Interviewer: The target is the plasmid replication protein RepL domain-containing protein from Campylobacter.

Its sequence is: MELYKSIVSMILGEKKSEIIEFIANNLDDDKRFKYTIKELCDELNISKPTAIETINLLTQKRVIKKIKNGVYQLNI

The starting antibody Fv, numbered sequentially along each of VH and VL, is: VH: EVQLVQSGAEVKKPGASVKVSCKASGYTFTDYDMHWVRQAPGQGLEWIGGIDLYDGETIYRRKFQGRVTMTADTSTSTVYMELSSLRSEDTAVYYCARKYGSYLDYWGQGTLVTVSS VL: DVQVTQSPSSLSASVGDRVTITCRSSQSDEDLDDAIVLSWYLHKPGKAPQLLIYEDVRRASGVPDRFSGSGSGTDFTLTISSLQPEDFATYYCMQDYDDELTFGQGTKVEIK

Structure prediction before any mutation:
């Protein structure tokens, strides 16, 4: 069991935790996540505001950096 | 309390340069981008450009490319915007604004720059 | 380049009126780089612009609930359900596309 996943889910809620897990599992070889907000919403069946809030939080905390629309670089 | 405090009004002649400062307080300076927006008399808001305060990368509206330079001093939490080769149509109130996500949440009080012969 | 067309450019209204302002992005729905995200600002002469609505529909802190945002795709609306004396101002929408910001032309709301 992933203790860190449980902690994240308790702090941010289940939907945001699912988004973070999806990002972690869908990095390419350069540690880039290549999904638009629309694609992310469609893939996870989540709302636009929830996806944007999660992306904004990760970007503000410098976990990811937006390179351009639909392309995010992992910074950790 | 987030505050953005800008330098005072400037009067310049055509062809000169102006450098406006924006001092930030109440938050971690490098966690947010800073953007500049102006409003000429009788006109709407016009975006000039922005600077990523973490790595210093800048983006400028094409109209201003080559005439605008944005810099920052992290030790004083201050952003600068310099506009060169001034023309009368550059007369405007210039605002700094903090960007979070896709929006500008806090704005400076504005700096009037007047360009007159 | 992204263009944002705001309408109307001005309107006259009375206290208590319902006011609707629209913005349209020139970014096509078929050009699906990302979802379009809009914010709305209030601007009074001599004061800094003030964020009202972000991420299309979310009210900024301290903004009264008579202000609401709506829209999707390329068409977005700001609604003031019952206009108050302090609401006479110029309103702007703004789109962020890859950190390039585009404002609408503005809508001046004047007292009738």
């Amino acid at each position: 069991m992933e203790l860190y996943k449980s902690i994240v889910s308790m702090i941010l809620g289940e939907k945001k935790s699912e988004i973070i897990e999806f990002i972690a599992n869908n990095l390419d070889d350069d540690k880039r996540f290549k999904y638009t907000i629309k694609e992310l919403c469609d893939e996870l069946n989540i709302s636009k505001p929830t996806a944007i809030e999660t992306i904004n939080l990760l970007t503000q905390k410098r976990v990811i950096k937006k390179i351009k629309n639909g392309v995010y670089q992992l910074n950790i | 309390e987030v505050q953005l405090v800008q330098s005072g009004a400037e009067v310049k002649k055509p062809g000169a340069s102006v450098k406006v400062s924006c001092k930030a307080s109440g938050y971690t300076f490098t966690d947010y981008d800073m953007h500049w927006v102006r409003q000429a008399p009788g006109q709407g808001l016009e975006w000039i450009g922005g600077i990523d305060l973490y790595d210093g990368e800048t983006i400028y509206r094409r109209k201003f490319q080559g005439r605008v330079t944005m810099t920052a001093d992290t030790s004083t939490s201050t952003v600068y915007m310099e506009l060169s080769s001034l023309r009368s149509e550059d007369t405007a109130v210039y605002y700094c604004a903090r960007k979070y996500g896709s929006y500008l949440d806090y704005w400076g009080q504005g700096t009037l720059v007047t360009v007159s012969s | 380049d992204v263009q944002v067309t705001q309408s109307p450019s001005s309107l006259s209204a009375s206290v208590g009126d319902r006011v609707t302002i629209t913005c349209r992005s020139s970014q096509s729905d078929e050009d699906l780089d990302d979802a379009i995200v809009l914010s709305w600002y209030l601007h009074k002469p001599g004061k800094a612009p003030q964020l009202l609505i972000y991420e299309d529909v979310r009210r900024a802190s301290g903004v009264p609930d008579r202000f609401s945002g709506s829209g999707s795709g390329t068409d977005f609306t700001l609604t003031i359900s019952s206009l108050q004396p302090e609401d006479f101002a110029t309103y702007y929408c703004m789109q962020d596309y890859d950190d390039e910001l585009t404002f609408g032309q503005g809508t001046k709301v004047e007292i009738k």

Designer: All the structures and outcomes here come from computed predictions, not from measurements.

Interviewer: VH Y54 rests against target R62. What does Y54→R do?

Designer: It is predicted to impair binding, so the starting design remains our template. The candidate has no reliable pose to inspect, but placing one arginine beside another probably replaces a favorable aromatic contact with repulsion between positive charges.

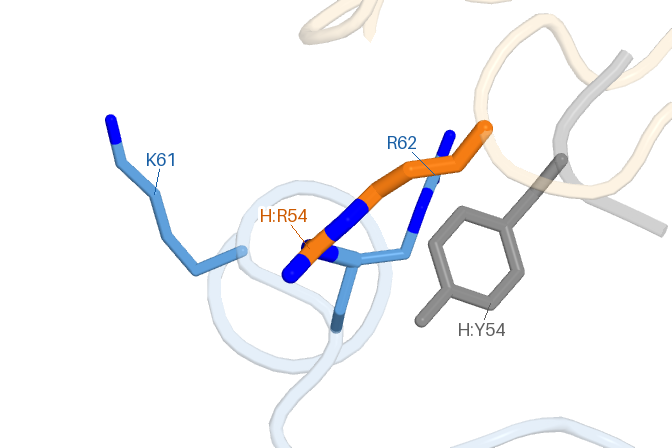
VH Y54→R, with the old side chain in gray, the new one in orange, and target K61 and R62 in blue. Dashes in these pictures mark polar contacts in a single prediction; the text follows the consensus of the predictions, so the two can differ.

Interviewer: In CDR-L1, VL D34 touches target T36, I37 and N69, and hydrogen-bonds to the I37 backbone. How about D34→T?

Designer: The prediction is impaired binding. Where the threonine would sit is uncertain. It is uncharged and branches close to the backbone, so it may be unable to reproduce the aspartate's hydrogen bond and fit.

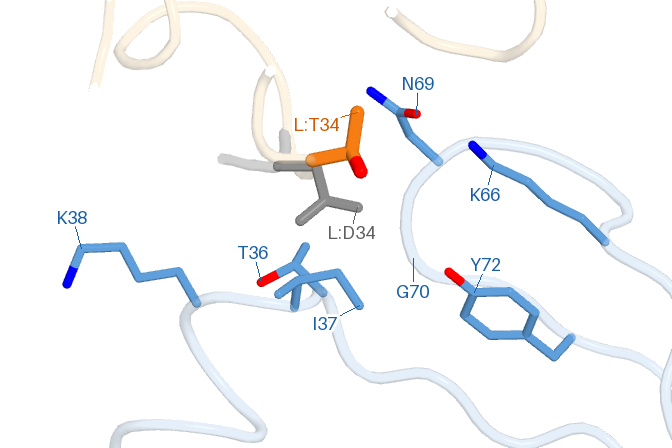
VL D34→T, with target residues including T36, I37, K38 and N69.

Interviewer: VH G101, in CDR-H3, only grazes target N56. What happens with G101→T?

Designer: That mutation is predicted to impair binding, and the model settles on no dependable pose. Glycine takes little room and allows backbone angles that threonine resists, and either property could matter in this loop.

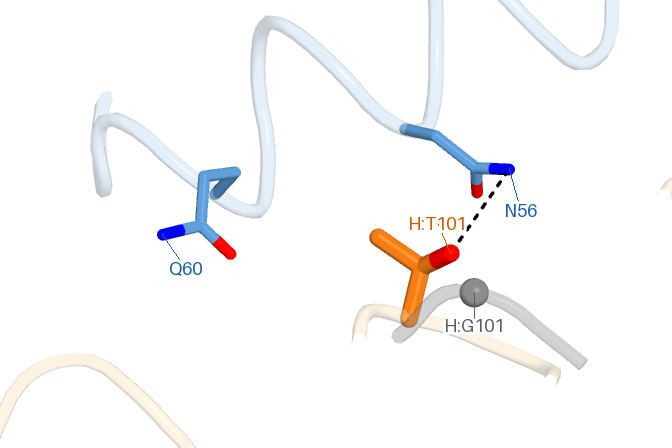
VH G101→T, beside target N56 and Q60.

Interviewer: VH D52 forms a salt bridge from CDR-H2 to target R62. How does D52→I fare?

Designer: Binding is predicted to be impaired. The new geometry is unresolved, but isoleucine cannot pair with a positive charge, so losing the salt bridge is a likely cause.

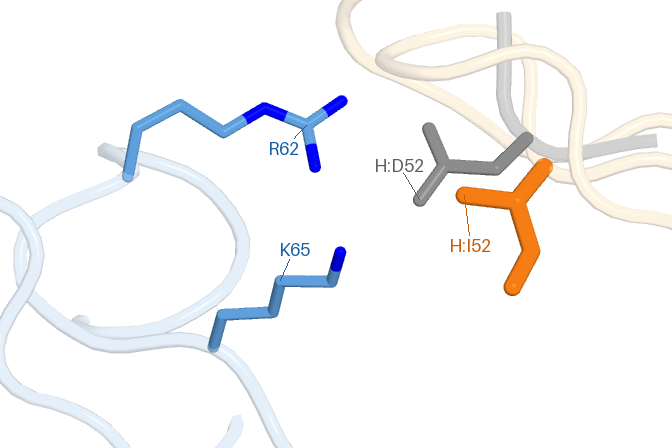
VH D52→I, near target R62 and K65.

Interviewer: VH S102, in CDR-H3, has no consistent contact with the target. What comes of S102→Q?

Designer: It is predicted to improve binding, and this candidate becomes the template. The glutamine hydrogen-bonds to target N56, while VL R58 stops packing against target E53. The longer side chain probably spans a gap that serine cannot, and its amide suits asparagine because both can donate and accept hydrogen bonds.

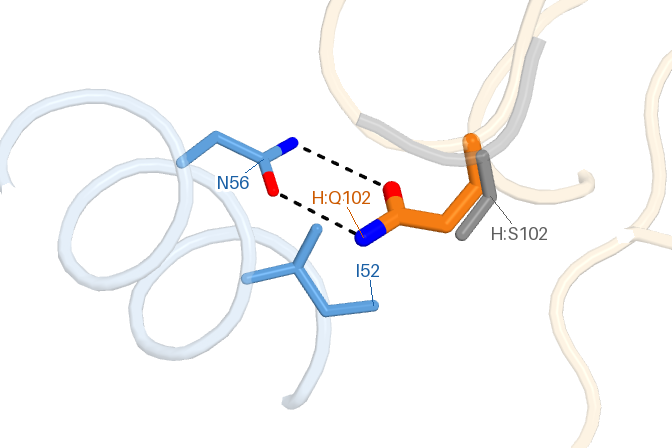
VH S102→Q, with target I52 and N56.

Interviewer: In that template, VL A35 in CDR-L1 lies against target I37 and K48. What about A35→Q?

Designer: This is predicted to improve binding greatly, so the template now carries both glutamines. VL Q35 contacts target T36, I37 and N69 and hydrogen-bonds to the I37 backbone, the role VL D34 has in the starting design. In this model, VL D34 instead touches target K38 and forms a salt bridge with target K48. The gain may therefore come from the whole loop's arrangement, with a neutral amide meeting the backbone and an acid meeting a lysine.

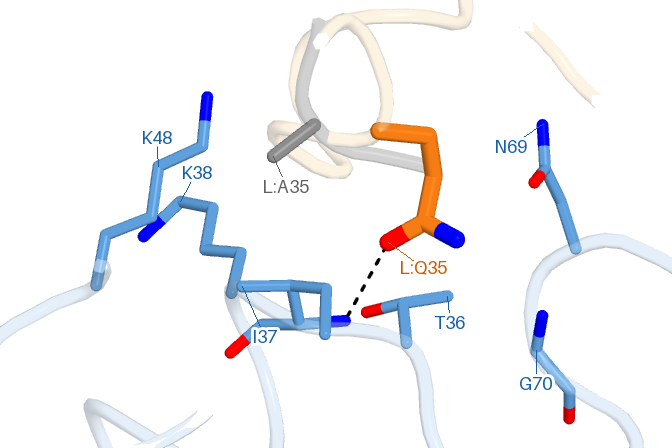
VL A35→Q, with target residues including T36, I37, K48 and N69.

Interviewer: VL D96, in CDR-L3, makes no lasting contact with the target. What does D96→Y change?

Designer: Predicted binding is essentially unchanged, and the mutation is not carried forward. The tyrosine hydrogen-bonds to target K66. VL D33 also gains a hydrogen bond to target N69, and VL E55 packs against target E53, but VL D98 loses its contact with target K68. These changes may offset one another, so extra hydrogen bonds need not mean a better interface.

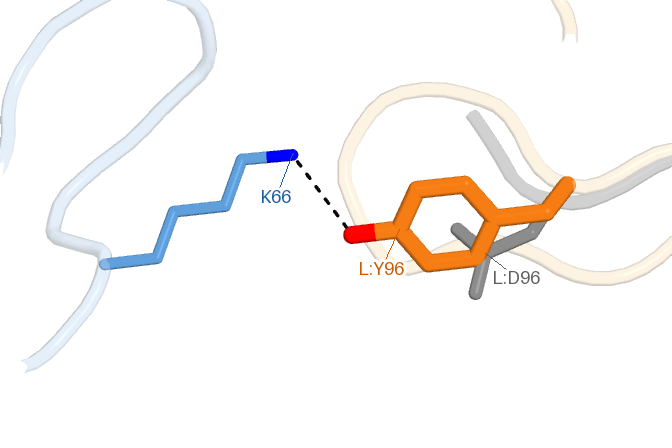
VL D96→Y, beside target K66.

Interviewer: Back in CDR-H2, VH Y54 still leans on target R62. What is the result of Y54→E?

Designer: It is predicted to impair binding severely. The glutamate packs against target R62 and forms a salt bridge with it, but VH D52 loses its own bridge to that arginine. The candidate seems to trade one charge pair for another while giving up the ring. Since neither a positive nor a negative replacement does well, the aromatic surface is probably what counts here.

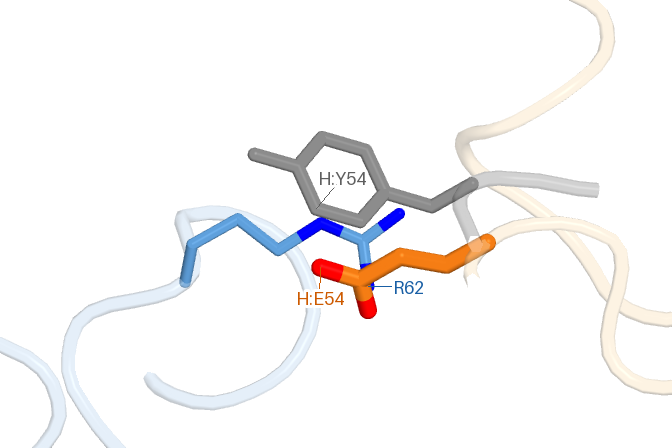
VH Y54→E, beside target R62.

Interviewer: VH Q102 has its hydrogen bond to target N56. How does Q102→T compare?

Designer: A large impairment of binding is predicted. Threonine only brushes target N56, and VH Y100 loses its packing there too. New contacts, from the VH D31 backbone to target Q60 and from VL V57 to target P49, apparently do not compensate. Both serine and threonine do worse than glutamine, which suggests that this position needs reach as well as polarity.

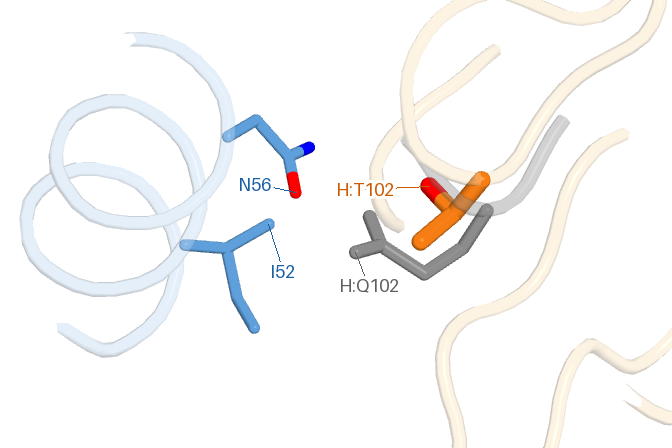
VH Q102→T, with target I52 and N56.

Interviewer: In the template, VL R58 in CDR-L2 sits against target P49. What about R58→G?

Designer: The mutation is predicted to impair binding markedly. Glycine keeps no stable contact with the target. Losing the packing against proline is a plausible cause, and the missing charge or a looser loop could add to it.

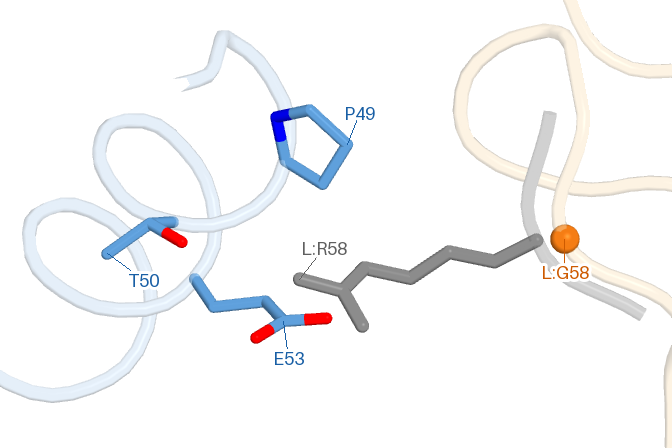
VL R58→G, near target P49, T50 and E53.

Interviewer: VH Y32, in CDR-H1, hydrogen-bonds to target Q60. What follows from Y32→R?

Designer: Binding is predicted to be strongly impaired. Arginine still touches target Q60, but the hydrogen bond is gone. The rigid tyrosine may hold a polar group in place better than a flexible arginine can.

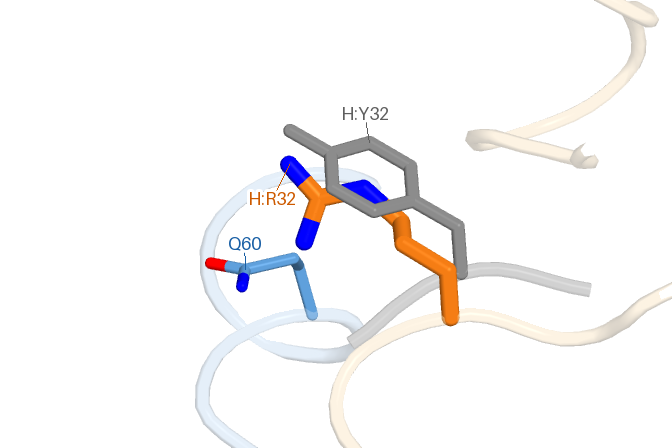
VH Y32→R, beside target Q60.

Interviewer: Returning to VH D52 and its salt bridge with target R62, what does D52→F do?

Designer: It is predicted to impair binding substantially. The phenylalanine finds no lasting contact with the target. A ring can stack on arginine, but VH Y54 already supplies one. Taken with the isoleucine candidate, this suggests that position 52 needs its small acidic side chain.

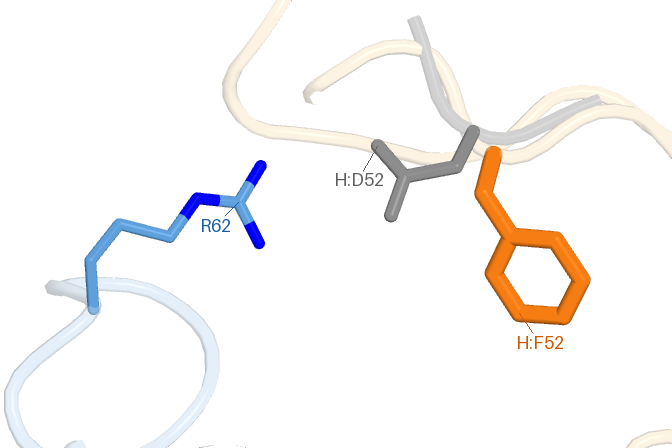
VH D52→F, near target R62.

Interviewer: VL D98, in CDR-L3, contacts target K68 and N69 and hydrogen-bonds to the N69 backbone. How does D98→F turn out?

Designer: The model predicts sharply impaired binding and offers no trustworthy pose. Phenylalanine's side chain cannot accept a hydrogen bond as aspartate's does, and it removes a negative charge beside a lysine. Either loss might be responsible.

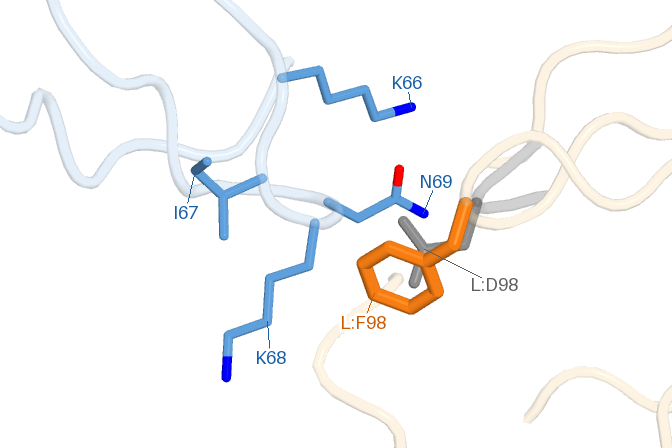
VL D98→F, with target K66, I67, K68 and N69.

Interviewer: And VL D98→W, replacing the same aspartate against target K68 and N69?

Designer: That too is predicted to impair binding heavily, again with the pose uncertain. Tryptophan can donate a hydrogen bond but is no substitute for a carboxylate. Both replacements are large and neutral, so we cannot separate the cost of bulk from that of lost charge.

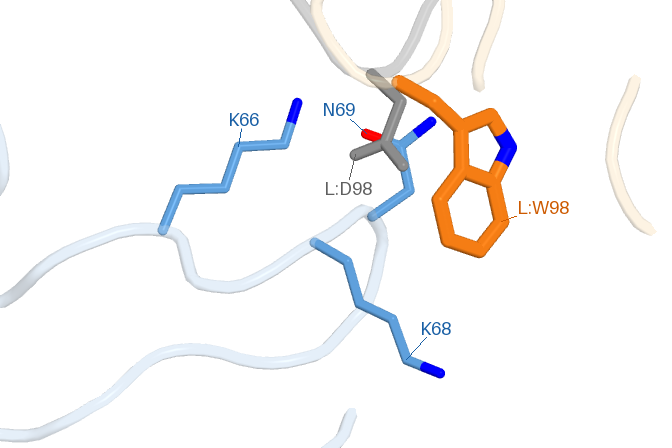
VL D98→W, with target K66, K68 and N69.

Interviewer: Its neighbor, VL Y97, makes only glancing contact with target N69. What happens with Y97→L?

Designer: Leucine is predicted to impair binding considerably. It has no consistent target contact, and VL D98 no longer packs against target K68. The tyrosine may support the loop shape that presents the aspartate, making it more important than its own contact suggests.

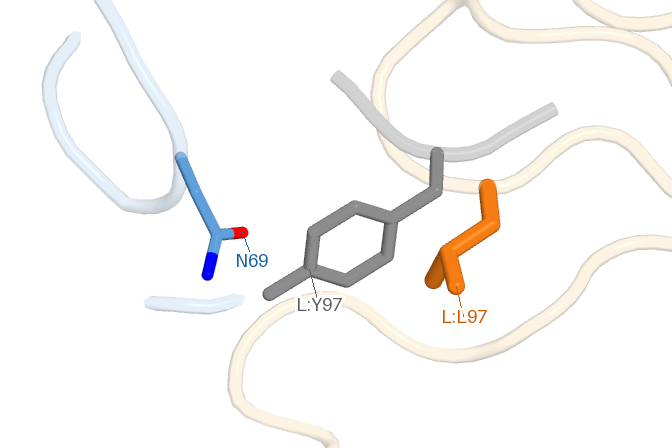
VL Y97→L, near target N69.

Interviewer: At VL R58, which rests on target P49, what is the effect of R58→Y?

Designer: The prediction is a major impairment of binding. Tyrosine also packs against target P49, so the contacts do not explain it. Both glycine and tyrosine remove a positive charge near target E53, which could matter, although the template shows no salt bridge there.

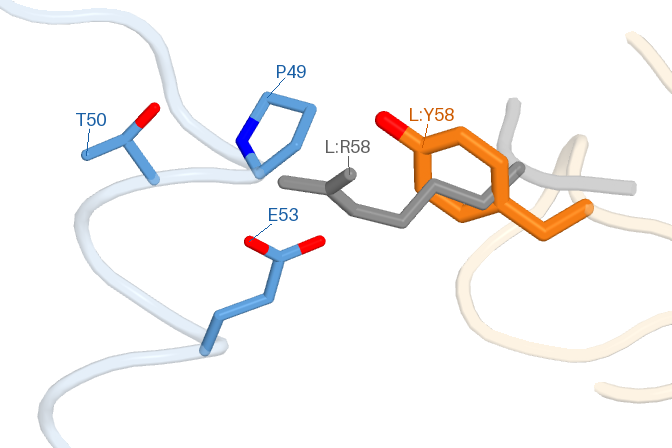
VL R58→Y, with target P49, T50 and E53.

Interviewer: VH Y100, in CDR-H3, lies across target N56 and Q60. What about Y100→I?

Designer: It is predicted to impair binding greatly. Isoleucine loses the contact with target N56 and scarcely reaches Q60. Those residues are about a helical turn apart, and a long, flat side chain probably covers both better than a short, branched one.

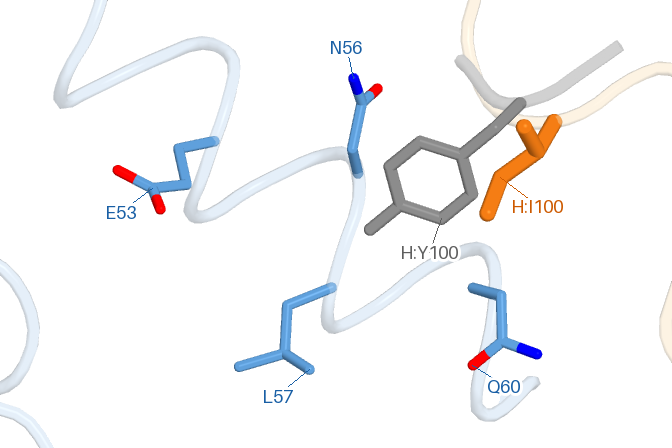
VH Y100→I, with target E53, N56, L57 and Q60.

Interviewer: Which design comes out best overall?

Designer: The template with VH S102→Q and VL A35→Q. Together they are predicted to improve binding greatly over the start, with moderate confidence in the modelled interface.

Its sequence is: VH: EVQLVQSGAEVKKPGASVKVSCKASGYTFTDYDMHWVRQAPGQGLEWIGGIDLYDGETIYRRKFQGRVTMTADTSTSTVYMELSSLRSEDTAVYYCARKYGQYLDYWGQGTLVTVSS VL: DVQVTQSPSSLSASVGDRVTITCRSSQSDEDLDDQIVLSWYLHKPGKAPQLLIYEDVRRASGVPDRFSGSGSGTDFTLTISSLQPEDFATYYCMQDYDDELTFGQGTKVEIK

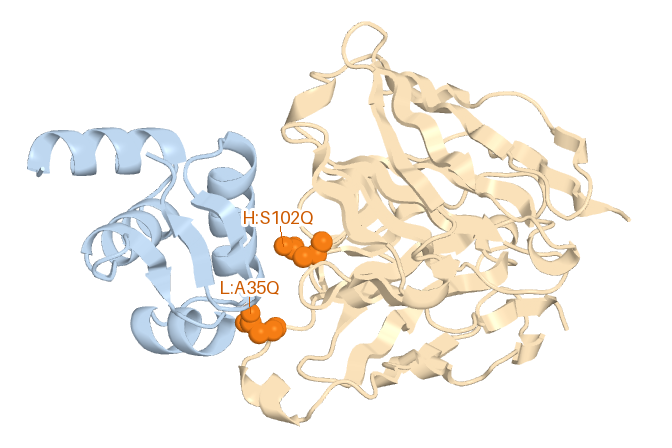
The whole final complex, with the target in pale blue, the binder in pale orange, and the VH Q102 and VL Q35 side chains as orange spheres.

Interviewer: So what does this target want from a binder?

Designer: The predictions favor polar side chains long enough to reach their partners: glutamine at VL 35 for the target's I37 backbone, and at VH 102 for target N56. They also favor acids facing the target's basic residues, notably VH D52 at R62 and VL D98 by K68. In the final model, VL D34 and D56 pair with target K48, and VH D55 and E57 with target K65, though no candidate isolates those pairings.

Tyrosines are preferred at VH 54 against target R62, at VH 100 across target N56 and Q60, and at VH 32 for a hydrogen bond to target Q60. VL Y97 and R58 are also worth keeping, for less certain reasons.

The predictions argue against putting hydrophobic residues in place of the contacting aspartates, swapping those tyrosines for charged or aliphatic side chains, and shortening VH Q102. A new salt bridge or hydrogen bond has to be weighed against whatever the neighboring residues lose.